Design review of a nanobody against UPF0102 protein FRAAL5785

The target is UPF0102 protein FRAAL5785, from Actinomycetes.

Target sequence: MAMRAKDALGRFGEEVASRHLAAGGAAILDRNWRCREGELDLVLRDGADLVFCEVKTRSGTRFGSAAEAVVGRKAARIRRLAARWLAEHPHAPSSVRFDVVLVSRPPVGPVRVEHLRGAF

Starting nanobody, numbered sequentially like the target: QVKLQESGGGLVQPGGSLRLSCASSVPISRFVQMGWYRQAPGKQRELVAGIDDGGTTFYADSVKGRFTISRDDAKNTVFLQMNSLTTEDTAVYYCNALLRSGGYSYLYWGQGTQVTVSS

The predicted pose of the binder on its target:
Amino acid sequence: MAMRAKDALGRFGEEVASRHLAAGGAAILDRNWRCREGELDLVLRDGADLVFCEVKTRSGTRFGSAAEAVVGRKAARIRRLAARWLAEHPHAPSSVRFDVVLVSRPPVGPVRVEHLRGAF
Amino acid sequence: QVKLQESGGGLVQPGGSLRLSCASSVPISRFVQMGWYRQAPGKQRELVAGIDDGGTTFYADSVKGRFTISRDDAKNTVFLQMNSLTTEDTAVYYCNALLRSGGYSYLYWGQGTQVTVSS
């Protein structure tokens, strides 16, 4: 069964983000961790920090600053999901960070990655 | 510098109630989220309830309708009202809080308070 273009783009973005973060020294703890209430894109350890990372992927265009934000209800939702992840991982580090990774895949030219540490 | 201290645990009969308190050494308005977790002997720790800085609450399925989390910013305290207790609620209960400062979040845990539900 053929994969839809949006699913392929999302999977590409998560793979790019994973490789970028690992190259920077982070250890990937979970990918697409799911519970009944939703999904966390990436959970990783970066030095002393436990990081919950949201990956945003677009084709062609740069993200604007408003589009880059994880604010309000979405930030609160990710924090609630993090609470459930922490329940399953009692030895997790106490220093926690919430990041955004922006992946731009233009039809021509290089893939671009922006890593917004502590975005929310 | 942040310290969380739980209190209100103890021995209670099935069907009874307890109220747990989690007092913070700093204003709780600084936390983006606080929560209660529990761990019974030989079991994995589980989330019980949480409350965010907008007042939105969330609960484990096993406690919905029986437990209520609330906050009192003037007292720097988060509460867990536990009603209709059963022996399955026996555990050490831990408070935690998530402080956001300078683009980082810091997770603080209390020392825990024992709740025992038995005849």
């Amino acid at each position: 069964m053929a994969m839809r273009a949006k699913d392929a783009l999302g999977r590409f973005g998560e793979e790019v983000a994973s490789r970028h973060l690992a190259a920077g020294g982070a250890a990937i703890l979970d990918r697409n961790w799911r519970c009944r209430e939703g999904e966390l894109d990436l959970v990783l350890r970066d030095g002393a920090d436990l990081v919950f990372c949201e990956v945003k992927t677009r084709s062609g265009t740069r993200f604007g600053s408003a589009a880059e934000a994880v604010v309000g209800r979405k930030a609160a939702r990710i924090r609630r999901l993090a609470a459930r992840w922490l329940a399953e991982h009692p030895h997790a580090p106490s220093s926690v960070r919430f990041d955004v990774v922006l992946v731009s895949r233009p039809p021509v030219g290089p893939v671009r990655v922006e890593h917004l540490r502590g975005a929310f | 510098q942040v310290k969380l201290q739980e209190s209100g645990g103890g021995l209670v009969q099935p069907g009874g109630s307890l109220r747990l308190s989690c007092a913070s050494s700093v204003p709780i308005s600084r936390f983006v989220q606080m929560g209660w977790y529990r761990q019974a002997p030989g079991k994995q720790r589980e989330l019980v309830a949480g409350i965010d800085d907008g007042g939105t609450t969330f609960y484990a399925d096993s406690v919905k309708g029986r437990f209520t989390i609330s906050r009192d910013d003037a007292k720097n305290t988060v509460f867990l009202q536990m009603n209709s207790l059963t022996t399955e609620d026996t555990a050490v209960y831990y408070c935690n809080a998530l402080l956001r400062s300078g683009g980082y979040s810091y997770l603080y845990w209390g020392q825990g308070t024992q709740v025992t539900v038995s005849s």

All structures and effects on binding described here are computed predictions, not laboratory measurements.

The first trial takes the starting design as the reference. If F58Y is made, binding is likely to be far poorer. The binder's Phe58, in CDR2, lies against Arg80 and Ala83 on the target's helix. Tyrosine adds only a hydroxyl, yet the variant has no reliable placement on the target, and the contacts do not explain why.

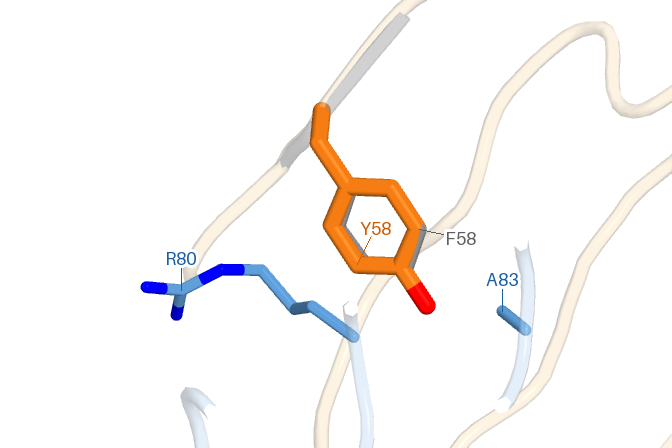
F58Y is overlaid on the earlier pose near target Arg80 and Ala83, with the old side chain gray, the new one orange and target residues blue. Here and below, any dashes link polar atoms that lie close in one sampled model; the text goes by what most predictions agree on, which may be fewer bonds.

Given F58L and Y106F, predicted binding drops steeply. Leucine removes the flat ring that rests on the target's Arg80 and Ala83, while phenylalanine takes the hydroxyl from a CDR3 residue that only grazes the target's Ser94, Ser95 and Val96. The complex is too uncertain to separate their effects.

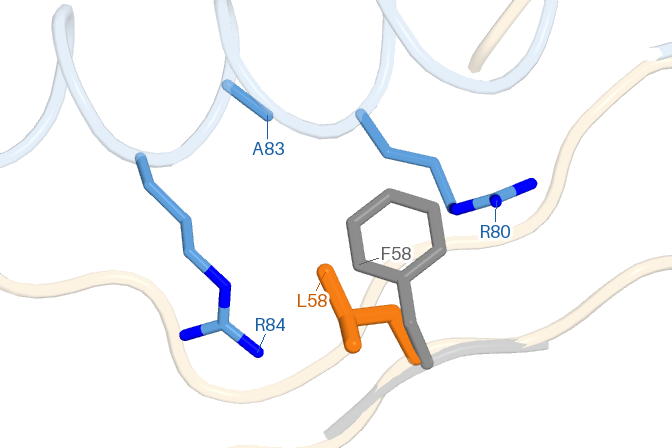
F58L is overlaid on the earlier pose beside target Arg80, Ala83 and Arg84.

In silico, the affinity of the variant with R100I and S105H declines sharply. In CDR3, the binder's Arg100 sits near the like-charged target Arg79, but it also hydrogen bonds to the backbone of the target's Gly118 and Phe120 and leans on the Phe120 side chain. Isoleucine cannot donate those bonds. The binder's Ser105 pairs backbone to backbone with target Val96 and touches Phe98, where histidine may be too bulky. With no dependable pose, either could be responsible.

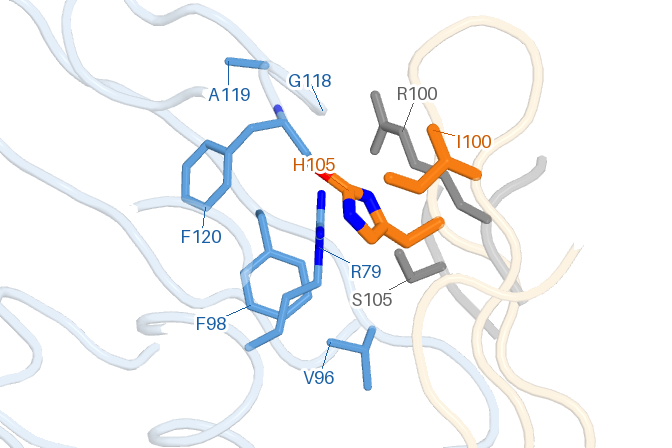
S105H and R100I are shown with target Arg79, Val96, Phe98 and Phe120.

Carrying F58Y and R100L, the nanobody is probably a much weaker binder than the reference, and its position is unresolved. Leucine gives up the hydrogen bonds from Arg100 to the target's C-terminal loop. However, F58Y alone has the same outcome, so this says little about position 100.

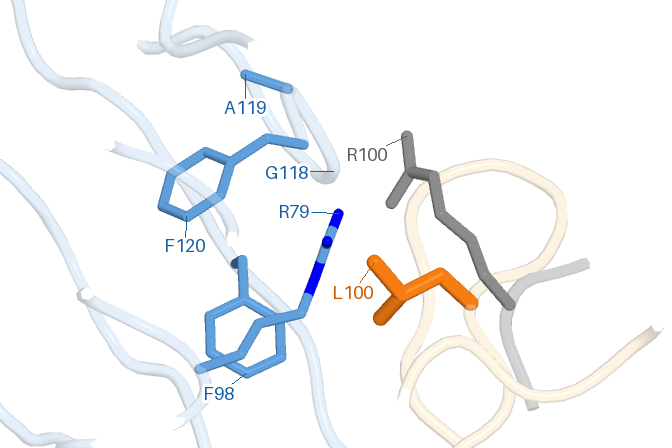
R100L is overlaid on the earlier pose near target Arg79, Gly118 and Phe120.

Should D52Y and L107M be made, recognition of the target is expected to deteriorate badly. The binder's Asp52, in CDR2, just brushes target Ala76 and Arg80, and tyrosine replaces its charge with a large ring. The binder's Leu107, in CDR3, rests on target Leu86 and Val96 and shares a backbone hydrogen bond with Ser94. Methionine is similarly hydrophobic but more flexible. No trustworthy pose emerges to show which change matters.

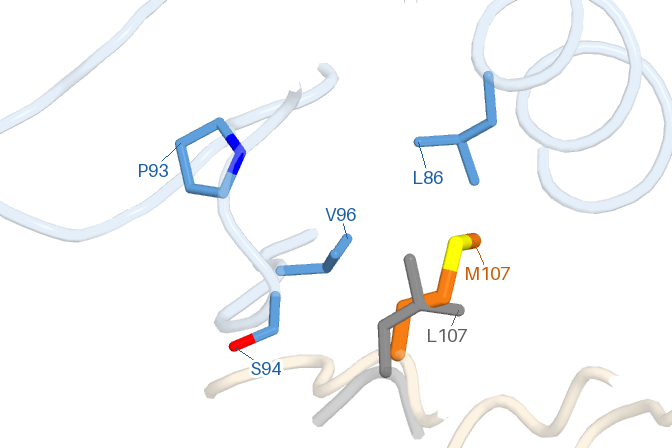
L107M is overlaid on the earlier pose among target Leu86, Pro93, Ser94 and Val96.

With F58Y and L98G, modelled affinity comes out far behind the reference, again without a settled pose. Glycine removes the side chain that CDR3's Leu98 places against the target's Phe98 and may loosen the loop, but the presence of F58Y obscures any separate cost.

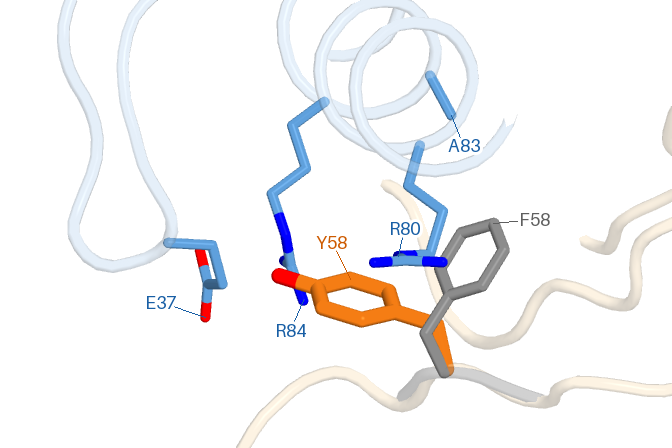
F58Y is overlaid on the earlier pose with target Glu37, Arg80, Ala83 and Arg84.

If Q33L is made, binding is likely to be better. The binder's Gln33, in CDR1, touches target Arg79 and hydrogen bonds to its backbone. Leucine keeps only the packing, which suits the hydrocarbon stem of an arginine. Elsewhere, the binder's Asp52 gains a salt bridge to target Arg80 and its Tyr106 settles against Ser95, while its Leu107 leaves Val96. The benefit may partly come from these adjustments. The Q33L variant becomes the reference.

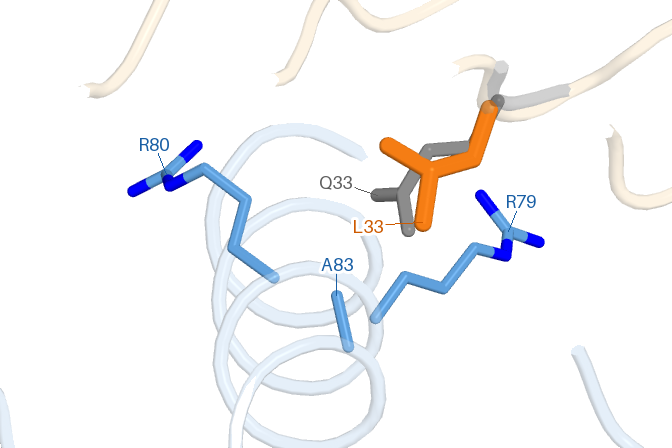
Q33L is shown beside target Arg79, Arg80 and Ala83.

Predicted binding, given R30S, stays about level. Neither arginine nor serine at this CDR1 position makes lasting contact with the target, which probably explains the indifference. The binder's Thr56 moves against target Arg80 as its Leu33 leaves Arg79. The mutation is not kept.

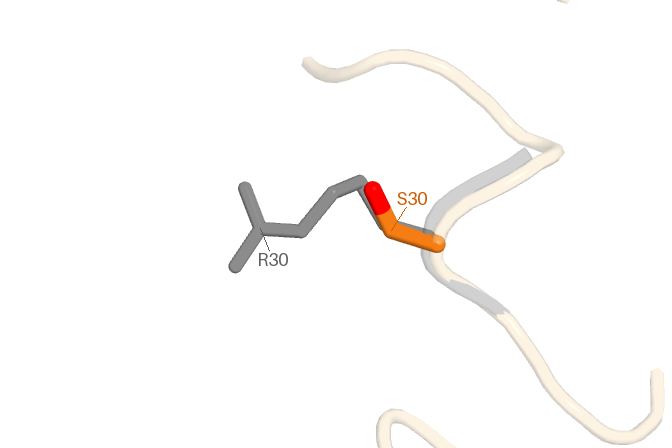
R30S is shown with no target residue close enough to draw.

In silico, T56Q with R100D lowers affinity relative to the reference. In CDR2, Thr56 skims the target's Arg80, and glutamine instead skims Arg73. The binder's Asp100 turns the repulsion with target Arg79 into a salt bridge, but loses arginine's hold on Gly118 and Phe120. The pose shifts, and the binder's Val32 and Leu33 come away from Arg79. The lost loop contacts may outweigh the charge pairing, although neither mutation is isolated.

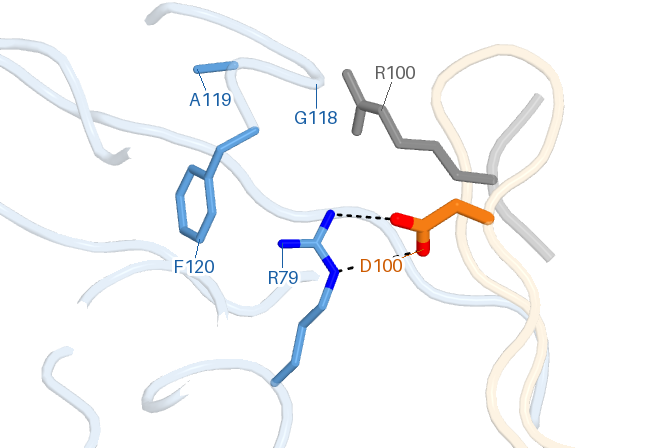
R100D is shown with target Arg79, Gly118, Ala119 and Phe120.

Carrying F58Y and Y104R, the nanobody is probably a far stronger binder than the reference. In CDR3, Tyr104 lies against Asp49 and Arg97 on the target's strands. Arginine keeps the packing on Asp49 and adds a salt bridge to it, despite the nearby positive charge of Arg97. The binder's Tyr58 rests on target Arg80 without Phe58's contact with Ala83. The binder's Leu33 switches from Arg79 to Arg80, its Leu98 reaches Arg79 and its Trp109 meets Ala87, while framework hydrogen bonds to the helix are lost.

The new salt bridge is an attractive explanation, but Y104R is not tested alone. Tyrosine at 58 is evidently acceptable here, so its earlier effect seems to depend on the surrounding sequence. Both mutations join Q33L in the reference.

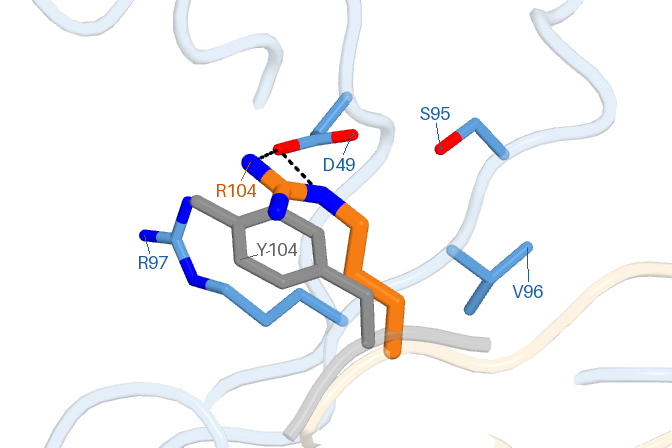
Y104R is shown with target Asp49, Ser95, Val96 and Arg97.

Should L33T be made, recognition of the target is expected to deteriorate. The binder's Leu33 now rests on target Arg80, whereas the shorter, more polar threonine holds no steady contact. Together with Q33L, this suggests that the position benefits from hydrophobic reach toward the helix.

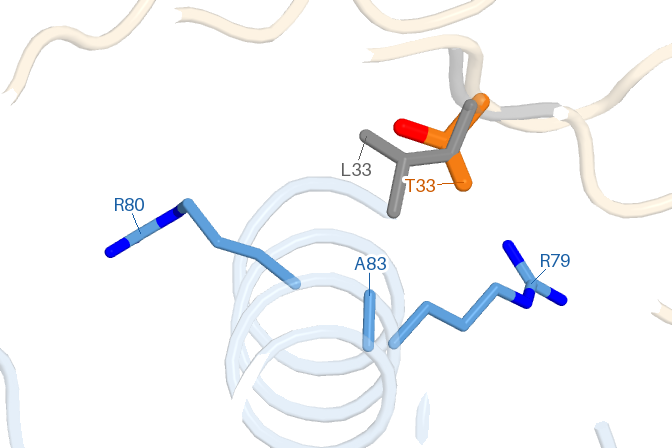
L33T is shown near target Arg79, Arg80 and Ala83.

The modelled affinity of the D52Y variant comes out far behind the reference. Tyrosine cannot form the salt bridge between the binder's Asp52 and target Arg80, and the complex no longer has a reliable arrangement. Lost charge, added bulk or both could account for this.

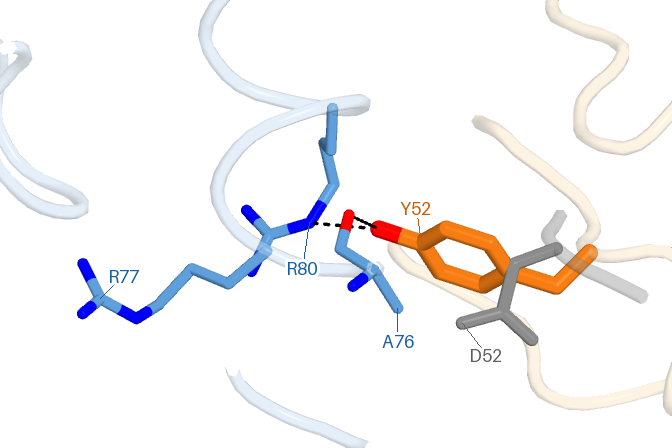
D52Y is shown with target Ala76, Arg77 and Arg80.

If T56S is made, binding is likely to be comparable. Removing a methyl group ends the binder's faint contact between Thr56 and target Arg80. The salt bridge from the binder's Asp52 also disappears at no clear cost, which hints that D52Y does more than remove that bridge. The reference keeps threonine.

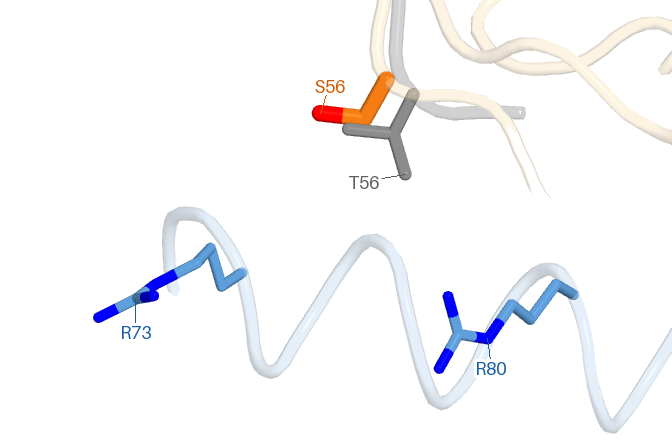
T56S is shown near target Arg73 and Arg80.

Given Y58W, predicted binding stays roughly level. Tryptophan lies on the target's Arg80 as tyrosine does, and either ring can offer a flat face to arginine. The binder's Leu33 picks up target Arg79 and Ala83, while its Asp52 loses the salt bridge. With no net gain, tyrosine stays.

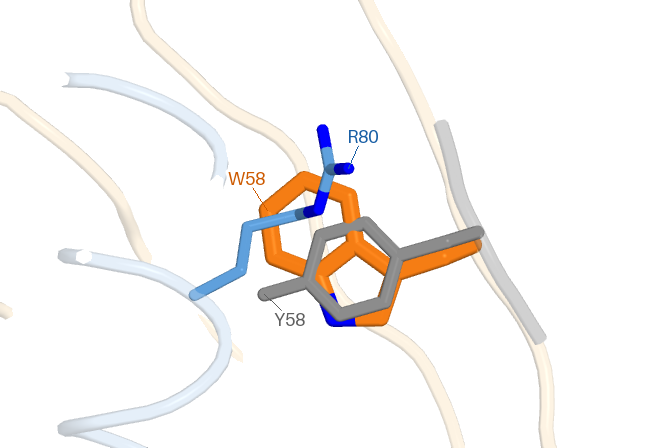
Y58W is shown against target Arg80.

In silico, the R104A variant's affinity declines relative to the reference. Alanine loses both the packing and the salt bridge with target Asp49, and merely grazes Val96. This single mutation supports a real contribution from the binder's Arg104 in the model, apparently worth more than the cost of approaching target Arg97.

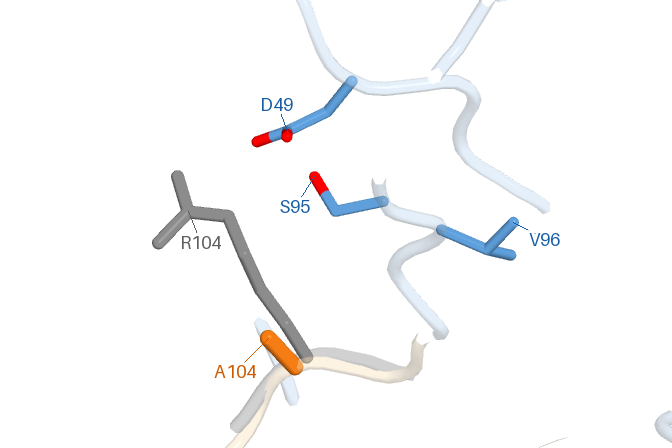
R104A is shown with target Asp49, Ser95 and Val96.

Carrying L98Y and L107T, the nanobody is probably a much weaker binder than the reference. The binder's Leu98 touches target Arg79 and Phe98, and tyrosine would bring a hydroxyl into largely nonpolar surroundings. Threonine at 107 offers less hydrophobic surface to target Leu86, and its branching might disturb the backbone bond to Ser94. Without a credible pose, both explanations remain conjecture.

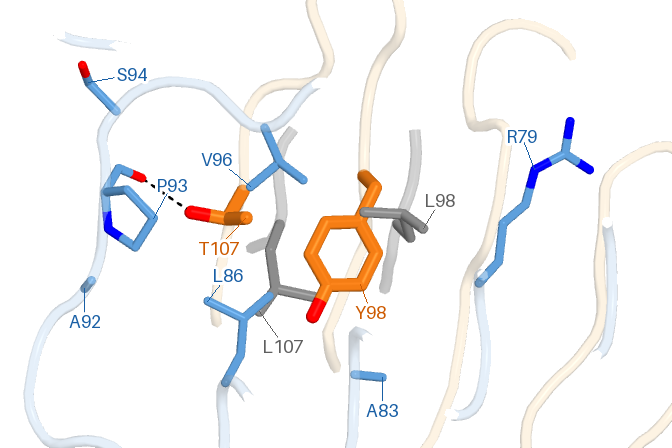
L98Y and L107T are shown with target Arg79, Ala83, Leu86, Ser94 and Val96.

Should Y106F be made, recognition of the target is expected to continue much as before. Both rings rest on the target's Ser95, so the hydroxyl appears dispensable. This also makes F58L the likelier cause of the earlier drop with Y106F, though the reference has since changed. Tyr106 is retained.

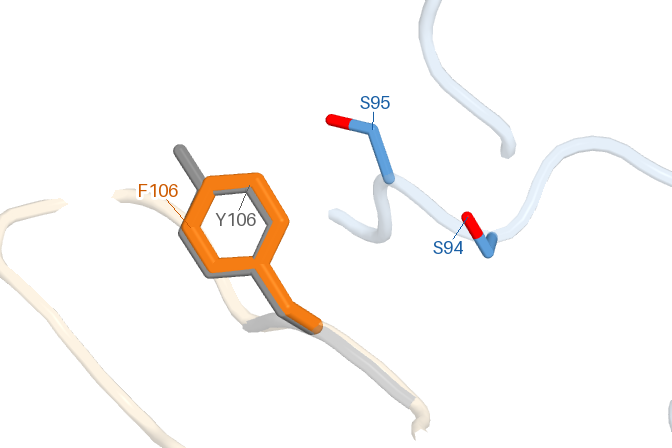
Y106F is shown beside target Ser94 and Ser95.

With T56I and L98W, modelled affinity comes out ahead of the reference. Isoleucine turns the binder's glancing contact at 56 into packing on target Arg80. The binder's Trp98 leaves Arg79, keeps Phe98 and spreads across the target's Ala82, Ala83, Leu86 and Val96, a hydrophobic patch between helix and strand that suits a broad ring. The binder's Tyr59 gains a backbone hydrogen bond to target Arg84, and its Arg100 bonds to the backbone of Ala119. Some packing by the binder's Leu33, Tyr37 and Arg104 is lost. Both substitutions plausibly help, but their shares are unknown. Both are kept.

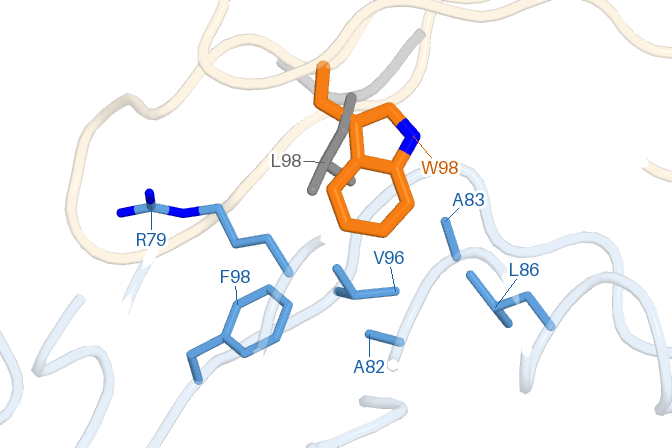
L98W is shown among target Arg79, Ala82, Ala83, Leu86, Val96 and Phe98.

The best design overall carries Q33L, T56I, F58Y, L98W and Y104R. It has a confidently modelled interface and is predicted to bind far better than the starting design.

Final sequence: QVKLQESGGGLVQPGGSLRLSCASSVPISRFVLMGWYRQAPGKQRELVAGIDDGGITYYADSVKGRFTISRDDAKNTVFLQMNSLTTEDTAVYYCNAWLRSGGRSYLYWGQGTQVTVSS

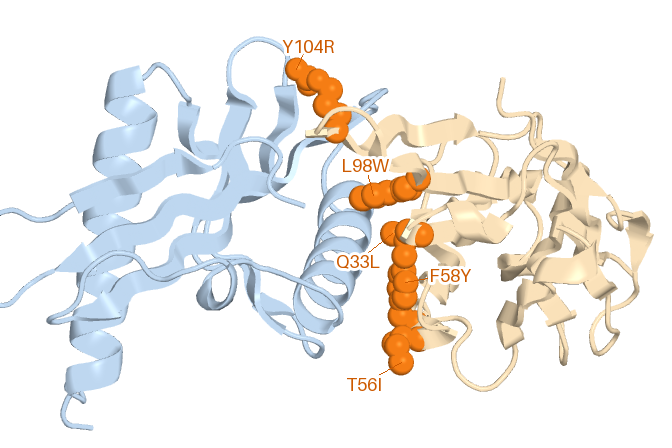
The final complex shows the target in pale blue and the binder in pale orange, with side chains that differ from the start as orange spheres.

The predictions favor a binder that grips the target's arginine-rich helix with CDR1 and CDR2 and lays CDR3 along the neighboring strand. Around target Arg80, they favor a small acidic residue at binder position 52, tyrosine or tryptophan at 58, and possibly a hydrophobic residue at 56. Leucine is preferred at 33, although it has no steady contact in the final model, where the binder's Val32 covers Arg79. In the framework, the binder's Asp61 forms a salt bridge with target Arg36.

In CDR3, the best model has tryptophan at 98 filling the hydrophobic patch, arginine at 100 bonding to the target's C-terminal backbone, and arginine at 104 pairing with target Asp49. The binder's Ser105 and Leu107 make backbone bonds to target Val96 and Ser94, and either tyrosine or phenylalanine serves at 106. Position 30 appears tolerant.

The predictions disfavor tyrosine at 52, threonine at 33 and alanine at 104. Replacements at 100, 105 and 107, and glycine or tyrosine at 98, appear only in combinations predicted to bind worse, so they warrant caution without being individually ruled out. A like charge nearby is not enough reason to remove a binder arginine, and as F58Y shows, a mutation's predicted effect can change with the rest of the design.